The target is a bacterial beta-hydroxyacyl-ACP dehydratase.

Target sequence: MSRGKPTSLASSGASNYAVTMHFSLIDRVLARDENGATTLKHVSSAEEYLQDHFPTYPVLPGVMMLEAMIQAARASLPPEPPMVLARAGALKYGAFVRPGDSILVQVSRSATHPDGTSDFRGEVRLVGPGVPLDSEALPKAAAGKFSLRPIRDFAGRGPDMGSEAHRA

Starting nanobody, numbered sequentially along the chain: EVQLVESGGGLVQTGDSLRLSCAASGSISSALVVAWFRQAPGKQRELVARVYIDGTTNYADFAKVRFTISRDTAKQTVYLQMSSLRPEDTAVYYCAVEKFLKKYWGQGTQVTVSS

Computed backbone of the complex, before any changes:
Amino acid sequence: MSRGKPTSLASSGASNYAVTMHFSLIDRVLARDENGATTLKHVSSAEEYLQDHFPTYPVLPGVMMLEAMIQAARASLPPEPPMVLARAGALKYGAFVRPGDSILVQVSRSATHPDGTSDFRGEVRLVGPGVPLDSEALPKAAAGKFSLRPIRDFAGRGPDMGSEAHRA
Amino acid sequence: EVQLVESGGGLVQTGDSLRLSCAASGSISSALVVAWFRQAPGKQRELVARVYIDGTTNYADFAKVRFTISRDTAKQTVYLQMSSLRPEDTAVYYCAVEKFLKKYWGQGTQVTVSS
Repeated sequence: MSRGKPTSLASSGASNYAVTMHFSLIDRVLARDENGATTLKHVSSAEEYLQDHFPTYPVLPGVMMLEAMIQAARASLPPEPPMVLARAGALKYGAFVRPGDSILVQVSRSATHPDGTSDFRGEVRLVGPGVPLDSEALPKAAAGKFSLRPIRDFAGRGPDMGSEAHRA
Repeated sequence: EVQLVESGGGLVQTGDSLRLSCAASGSISSALVVAWFRQAPGKQRELVARVYIDGTTNYADFAKVRFTISRDTAKQTVYLQMSSLRPEDTAVYYCAVEKFLKKYWGQGTQVTVSS
């Protein structure tokens, strides 16, 4: 099987980056349930990750938009066990996000697997300064698919969390 | 997921008021957008009004003065209050909800405004 190799730098780099640098990319959880979440984040010029990347013309990096989708997805899941990025794909980036902008993040769970992995679709949309959330024309800054899985638990706790069985 | 059932339609006279209701069988409180659309015979479906999760509203030009959208999250219901109805308001009115990148539609309720 030729598909066993690591799939992206983002999955390995983003996970390590998120673990060593604790950034909240959520100011408000506008909505969440077991099927997804909607979050809002204002991007400040004081954000530490912007100060290191583009000091004269800062933009929110694509890896941080993926992290925002991951954090939104975690908000739809129980806080324990901790969930980590397993895979990311179909990532597309669009409009630039700069200090003073906000991002509206939506994630939707598309599947749950017996090992506890959850698959998601995500979108990040640009909300310019003073722009209300009432526009379907909000520019798409990022979109993609990703999966979160529990950190390995050697106690053998099963993936049967009851979510699929009790919803049927 | 979310199932939507519209009600409150019917036959009314020009100048009458009518309140449409859209009952949701799932949680509407997590919806990013709740909207009413309408479709007159032989025409394309068109927006009437939206309310977003932050309370912001958006109305079509024909609806700005005469119609009001609202939602009651406790009752899991969306309303469209229509006033000063005219024959051109005759259409099937549809409730729509967008939640976590998915869009849900009701079956529609007929509104007929006679001269």

All structures and all verdicts on binding were computed, not measured.

## Design 1: positions 32 and 100

The binder's Leu32 to Glu in CDR1 was paired with Phe100 to Val in CDR3. Leu32 had rested on target Leu104 and Gln106. Phe100 had lain across target Ala31 to Asp33, Asn35 to Ala37 and Ser108, with a backbone hydrogen bond to Ser108.

Predicted affinity was far lower, and no reliable pose emerged. Placing a charge beside a leucine and removing a broad aromatic surface could each have been costly.

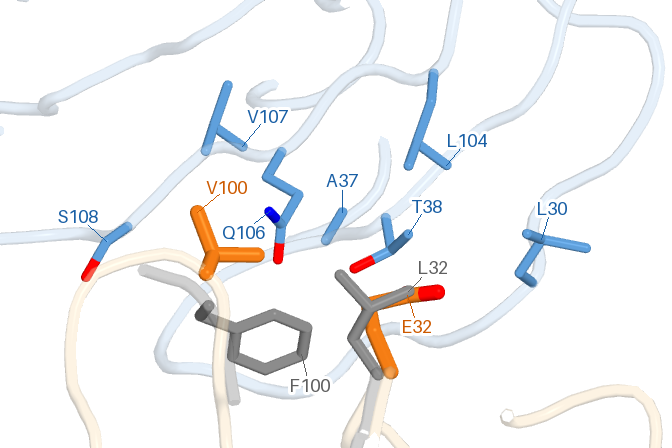
Phe100 to Val and Leu32 to Glu, overlaid on the starting pose near target Ala37, Leu104 and Gln106, with old side chains gray, new ones orange and target residues blue. Each close-up shows one of several predicted models, with close polar atoms joined by dashes; the text counts only contacts that most of the models share.

## Design 2: positions 32 and 101

This design combined Leu32 to Phe with Leu101 to Phe in CDR3. Leu32 had met target Leu104 and Gln106, while Leu101 had covered the target's strand residues Gln106, Ser108 and Arg121 to Glu123.

The pair gave lower predicted affinity. Both rings kept the old contacts, with Phe32 adding target Thr38 and Ser135 and Phe101 adding Val107. The extra contacts did not explain the decline, though rigid rings may have fitted less comfortably than leucines.

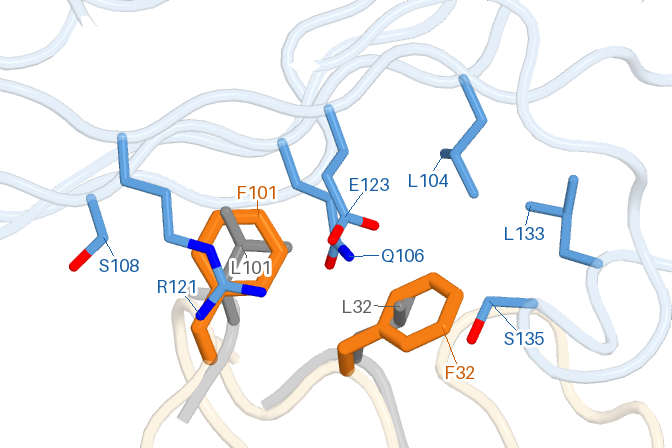
Leu101 to Phe and Leu32 to Phe beside target Leu104, Gln106, Arg121 and Ser135.

## Design 3: positions 30 and 54

The swaps were Ser30 to Gly in CDR1 and Asp54 to His in CDR2. Ser30 had only grazed target Ala31, and Asp54 had leaned on target Leu133.

Predicted affinity was essentially unchanged, so the starting design remained the current lead. Gly30 brushed target Leu30 and Ala31, and His54 still met Leu133. Neither original side chain seemed essential in this setting.

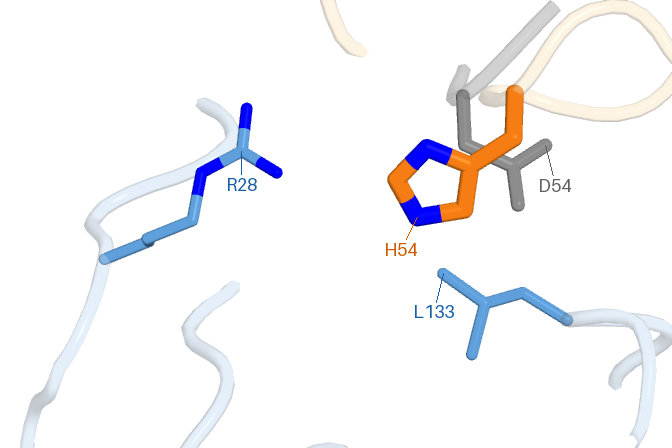
Asp54 to His near target Arg28 and Leu133.

## Design 4: positions 53 and 58

Both swaps fell in CDR2: Ile53 to Ser and Asn58 to Tyr. Ile53 had sat against target Leu30, whereas Asn58 had no consistent partner.

The prediction was for lower affinity. Ser53 only skimmed target Leu30 and Leu133, the binder's Asp54 lost its contact with Leu133, and Tyr58 found no steady contact. Losing the hydrophobic pairing at position 53 was the likelier cause, although it was not tested alone.

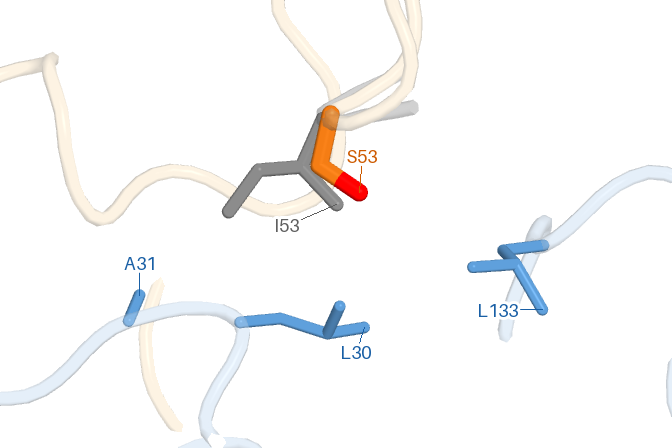
Ile53 to Ser beside target Leu30, Ala31 and Leu133.

## Design 5: positions 53 and 100

Ile53 to His accompanied Phe100 to Ile. The isoleucine had touched target Leu30, and the phenylalanine had spanned the target strands around Gly36, Ala37 and Ser108.

Predicted affinity came out much lower, with no dependable placement of the binder. Histidine was a more polar partner for a leucine, and isoleucine lacked the flat face of phenylalanine, so either may have loosened the fit.

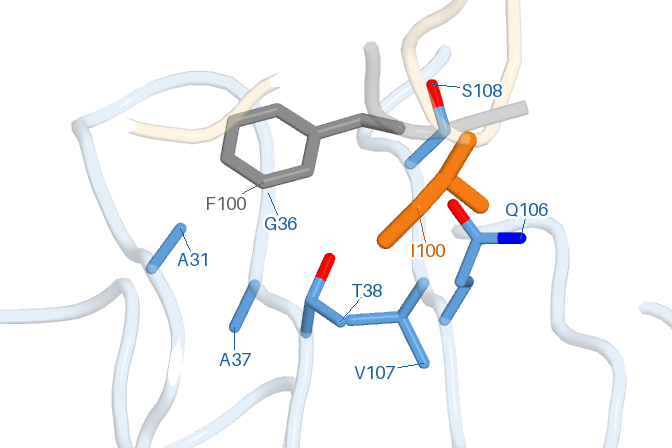
Phe100 to Ile, overlaid on the starting pose near target Gly36, Ala37 and Ser108.

## Design 6: positions 52 and 102

Here Tyr52 to Arg in CDR2 joined Lys102 to Leu in CDR3. Tyr52 had rested on the target's loop residues Leu133 and Asp134. Lys102 had made glancing contact with target Ser108 and Arg109.

Predicted affinity was higher, and this design became the current lead. Arg52 kept the loop contacts, reached Pro132 and formed a salt bridge with Asp134. Leu102 only brushed target Ser108 and Arg121. The new charge pair was a plausible source of the gain, but removing a lysine from beside a target arginine may also have helped.

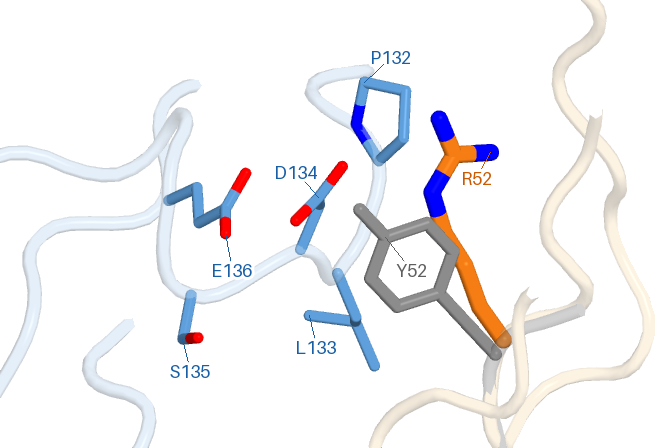
Tyr52 to Arg beside target Pro132, Leu133, Asp134 and Glu136.

## Design 7: positions 100 and 101

Phe100 to Ser and Leu101 to Gln were made in the new lead. Together the old residues had covered the target's strands, Phe100 around Gly36 and Ser108, and Leu101 along Gln106 to Ser108 and Arg121 to Glu123.

The result was far lower predicted affinity and no trustworthy pose. Two polar side chains probably could not replace the nonpolar surface that CDR3 had buried there.

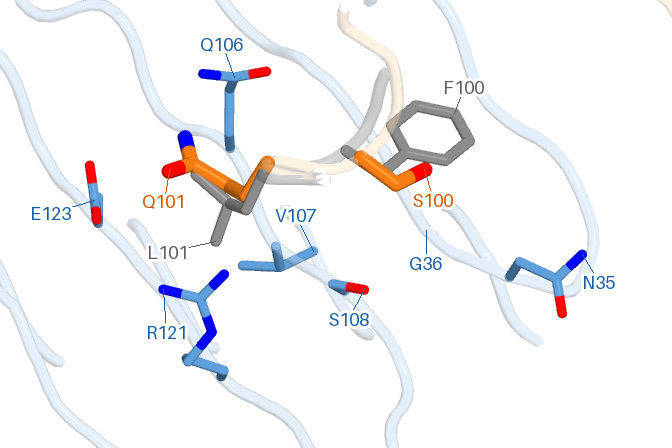
Phe100 to Ser and Leu101 to Gln, overlaid on the lead's pose near target Gly36, Ser108 and Arg121.

## Design 8: positions 33 and 53

Val33 to Lys in CDR1 came with Ile53 to Ala. Val33 had lightly touched target Asp134, and Ile53 had pressed on target Leu30.

Affinity was predicted to be much lower, and the binder's position was uncertain. Alanine probably gave up the Leu30 contact. Lysine might have complemented Asp134, but could also have crowded the binder's Arg50 and Arg52, which already paired with it.

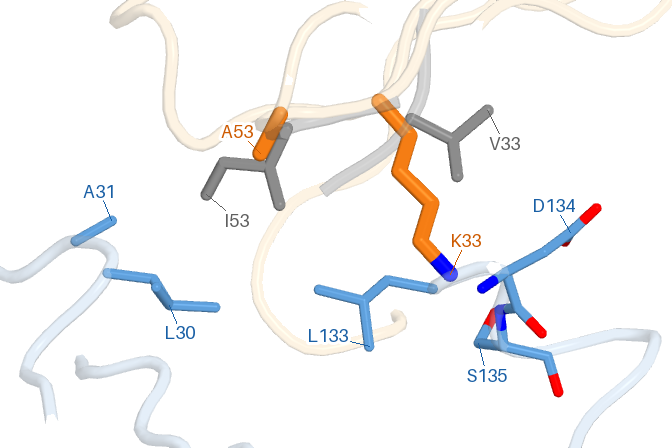
Ile53 to Ala and Val33 to Lys, overlaid on the lead's pose near target Leu30 and Asp134.

## Design 9: positions 54 and 100

This design carried Asp54 to Glu and Phe100 to Leu. Asp54 had touched target Leu133, while Phe100 had occupied the patch around target Gly36 and Ala37.

Predicted affinity dropped far lower, leaving no reliable pose. Since the swap at position 54 preserved the charge, suspicion fell mainly on position 100, where hydrophobicity without a ring may have been insufficient.

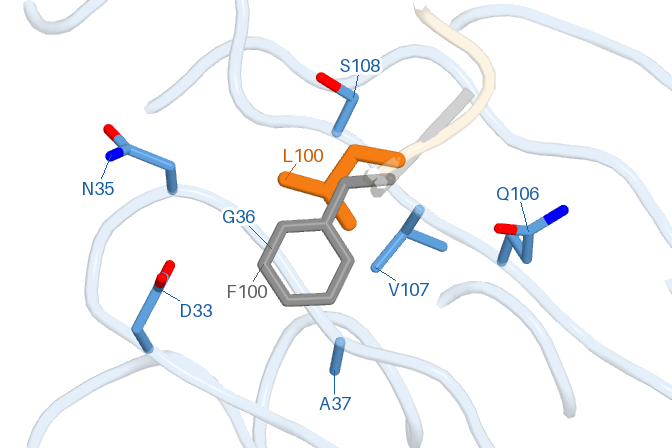
Phe100 to Leu, overlaid on the lead's pose near target Asp33, Gly36, Ala37 and Ser108.

## Design 10: positions 30 and 98

Ser30 to Trp was combined with Glu98 to Leu in CDR3. Ser30 had skimmed target Ala31, and in the current lead Glu98 had hydrogen-bonded to Ser135 in a target helix.

No convincing pose was found, and predicted affinity was far lower. Leucine could not supply that side-chain hydrogen bond, and tryptophan may have been too bulky for the edge of the interface.

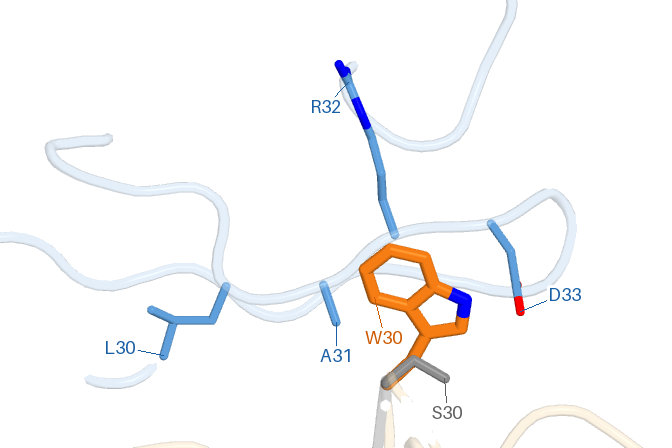
Ser30 to Trp, overlaid on the lead's pose beside target Leu30, Ala31, Arg32 and Asp33.

## Design 11: positions 32 and 100

The swaps were Leu32 to Ile and Phe100 to Asp. In the current lead, Leu32 had contacted target Leu104 and Ser135, and Phe100 had covered a patch that included target Asp33.

Predicted affinity was much lower, and the binder could not be placed reliably. Aspartate removed the ring and would have brought a negative charge near Asp33, which seemed more disruptive than the altered branching at position 32.

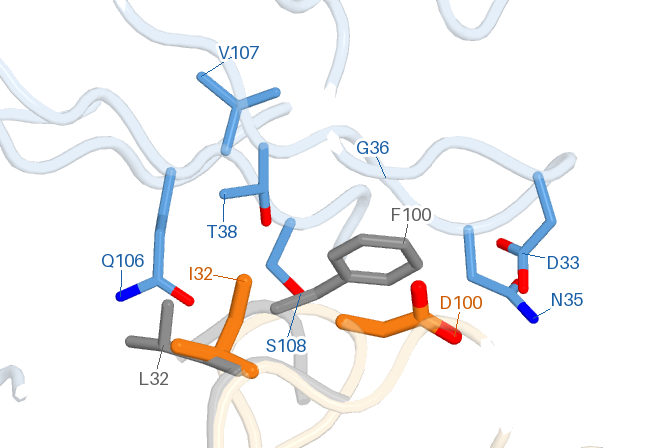
Phe100 to Asp and Leu32 to Ile, overlaid on the lead's pose near target Asp33, Gly36 and Gln106.

## Design 12: positions 30 and 54

Ser30 to Gly and Asp54 to His, the pair from design 3, were now applied to the lead containing Arg52 and Leu102. As before, Ser30 had grazed target Ala31 and Asp54 had met target Leu133.

This time predicted affinity was far lower. Gly30 still brushed Ala31, and His54 kept Leu133 while adding a backbone hydrogen bond to target Asp134. The binder's Thr56 also bonded to Asp134, and Arg52 reached target Glu136. However, Arg50 lost its salt bridge with Asp134, and Leu32 left target Leu104 and Ser135. The new bonds apparently did not repay those losses, and swaps tolerated in one background did not transfer to another.

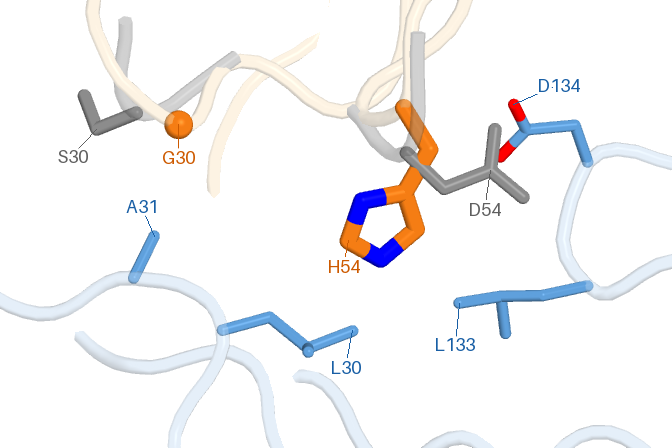
Asp54 to His and Ser30 to Gly near target Leu30, Ala31, Leu133 and Asp134.

## Design 13: positions 100 and 101

Phe100 to Val was paired with Leu101 to Val. Both old side chains had touched target Ser108, with Phe100 extending toward Ala37 and Leu101 toward Arg121.

The model returned much lower predicted affinity and no dependable pose. The valines were nonpolar but probably too short to cover the same stretch of strands.

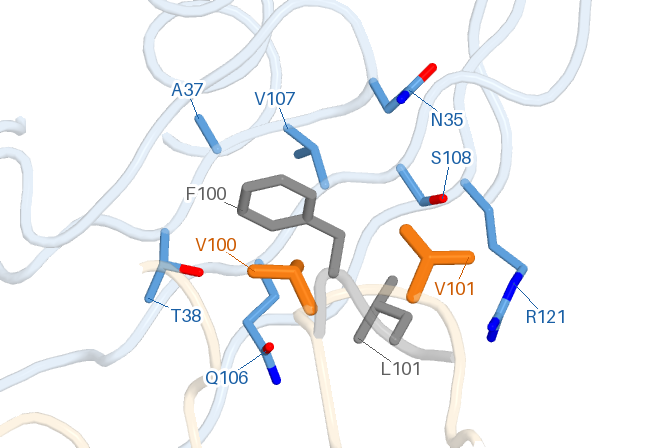
Phe100 to Val and Leu101 to Val, overlaid on the lead's pose near target Ala37, Ser108 and Arg121.

## Design 14: positions 101 and 102

The binder received Leu101 to Ile and Leu102 to Ile. Leu101 had lain on target Gln106 to Ser108 and Arg121 to Glu123, while Leu102 had just brushed Ser108 and Arg121.

Higher predicted affinity made this the current lead. Ile101 kept those contacts except Ser108, and both it and Phe100 gained backbone hydrogen bonds to target Gln106. Ile102 grazed only Ser108. The gain came despite Arg52 leaving target Leu133 and the binder's Lys103 losing a salt bridge to target Glu136. Isoleucine favors an extended backbone, so one or both swaps may have aligned CDR3 with the target strand while preserving side-chain bulk.

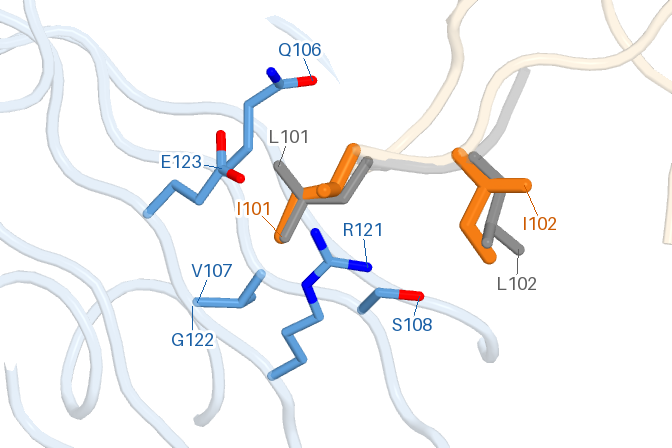
Leu101 to Ile and Leu102 to Ile against target Gln106, Val107, Ser108 and Arg121.

## Design 15: positions 32 and 53

Leu32 to Phe and Ile53 to Tyr were introduced together. In the current lead, Leu32 had rested on target Leu104 and Ile53 on target Leu30.

Predicted affinity was far lower. Both contacts survived, with Phe32 adding target Thr38 and Tyr53 adding Leu133. Elsewhere, Arg50 no longer lay against target Asp134, Arg52 left Pro132, and Phe100 lost its backbone bond to Gln106. The larger rings may have nudged the binder out of its closer fit.

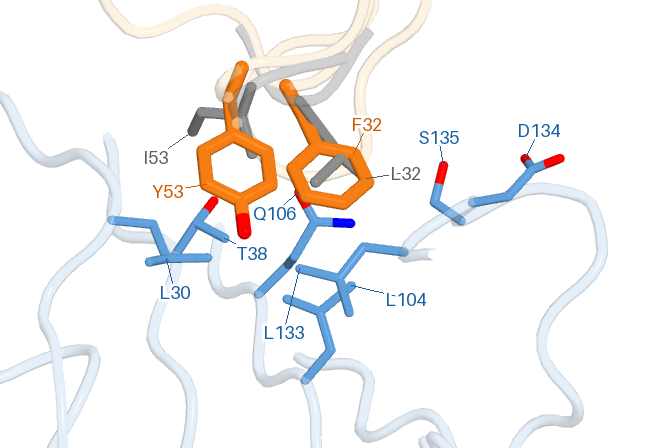
Leu32 to Phe and Ile53 to Tyr near target Leu30, Thr38, Leu104 and Leu133.

## Design 16: positions 52 and 101

Arg52 to Tyr restored the starting residue, alongside Ile101 to Ala. Arg52 had touched target Pro132 and formed a salt bridge with Asp134. Ile101 had covered target Gln106, Val107 and Arg121 to Glu123.

The combination had much lower predicted affinity. Tyr52 offered Asp134 a hydrogen bond in place of the salt bridge and missed Pro132. Ala101 kept the backbone bond to Gln106 but rested only on Gln106 and Glu123. Although Ile102 settled onto target Ser108, Arg50 lost its close fit against Asp134, and the binder's Glu98 approached the similarly charged target Glu123. Weaker charge pairing and reduced coverage could both have contributed.

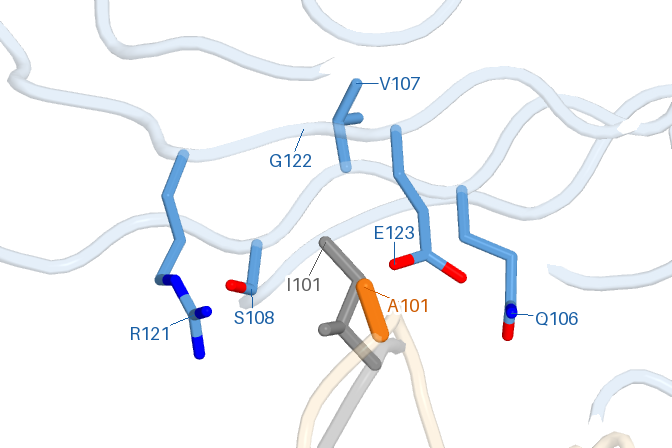
Ile101 to Ala beside target Gln106, Val107, Arg121 and Glu123.

## What the predictions favored

Design 14 was the best overall, with a confidently modelled interface and higher predicted affinity than the start. It carried Tyr52 to Arg, Leu101 to Ile and Lys102 to Ile, the last by way of leucine.

Final sequence: EVQLVESGGGLVQTGDSLRLSCAASGSISSALVVAWFRQAPGKQRELVARVRIDGTTNYADFAKVRFTISRDTAKQTVYLQMSSLRPEDTAVYYCAVEKFIIKYWGQGTQVTVSS

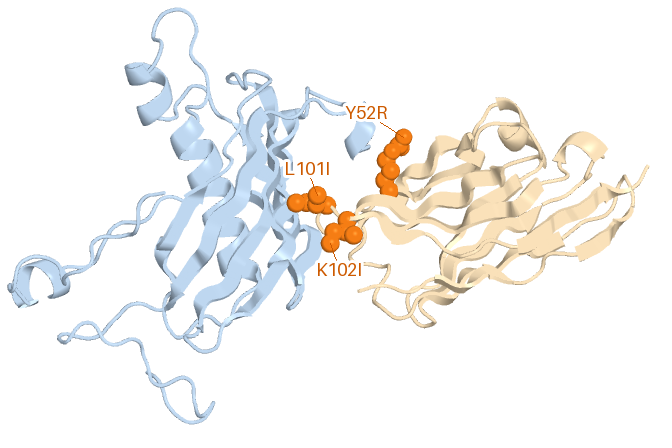
The whole final complex, with the target pale blue, the binder pale orange and the side chains that differ from the start as orange spheres.

On the target's strands, the predictions favored the binder's Phe100 over Gly36, Ala37 and Ser108, with a full-sized aliphatic residue, preferably Ile101, beside it. Both made backbone hydrogen bonds to target Gln106. Every design that replaced Phe100 lost a reliable pose, although each included a second swap and no other aromatic was tried. Isoleucine at position 102 accompanied the best result but made little contact.

The target's acidic residues suited positive partners: Arg50 with Asp134 and Glu136, Arg52 with Asp134, and Lys99 with Asp33. The binder's Glu98 hydrogen-bonded to target Gln106 and Ser135 despite lying near Glu136. Target Leu104 and Leu30 were best served by the binder's medium-sized aliphatic Leu32 and Ile53, respectively.

With the caution that all swaps came in pairs, the predictions argued against replacing Phe100 with smaller or polar residues, and against shrinking position 101 or making it polar. They also disfavored rings at positions 32, 53 and 101, and new contacts won at the expense of established ones.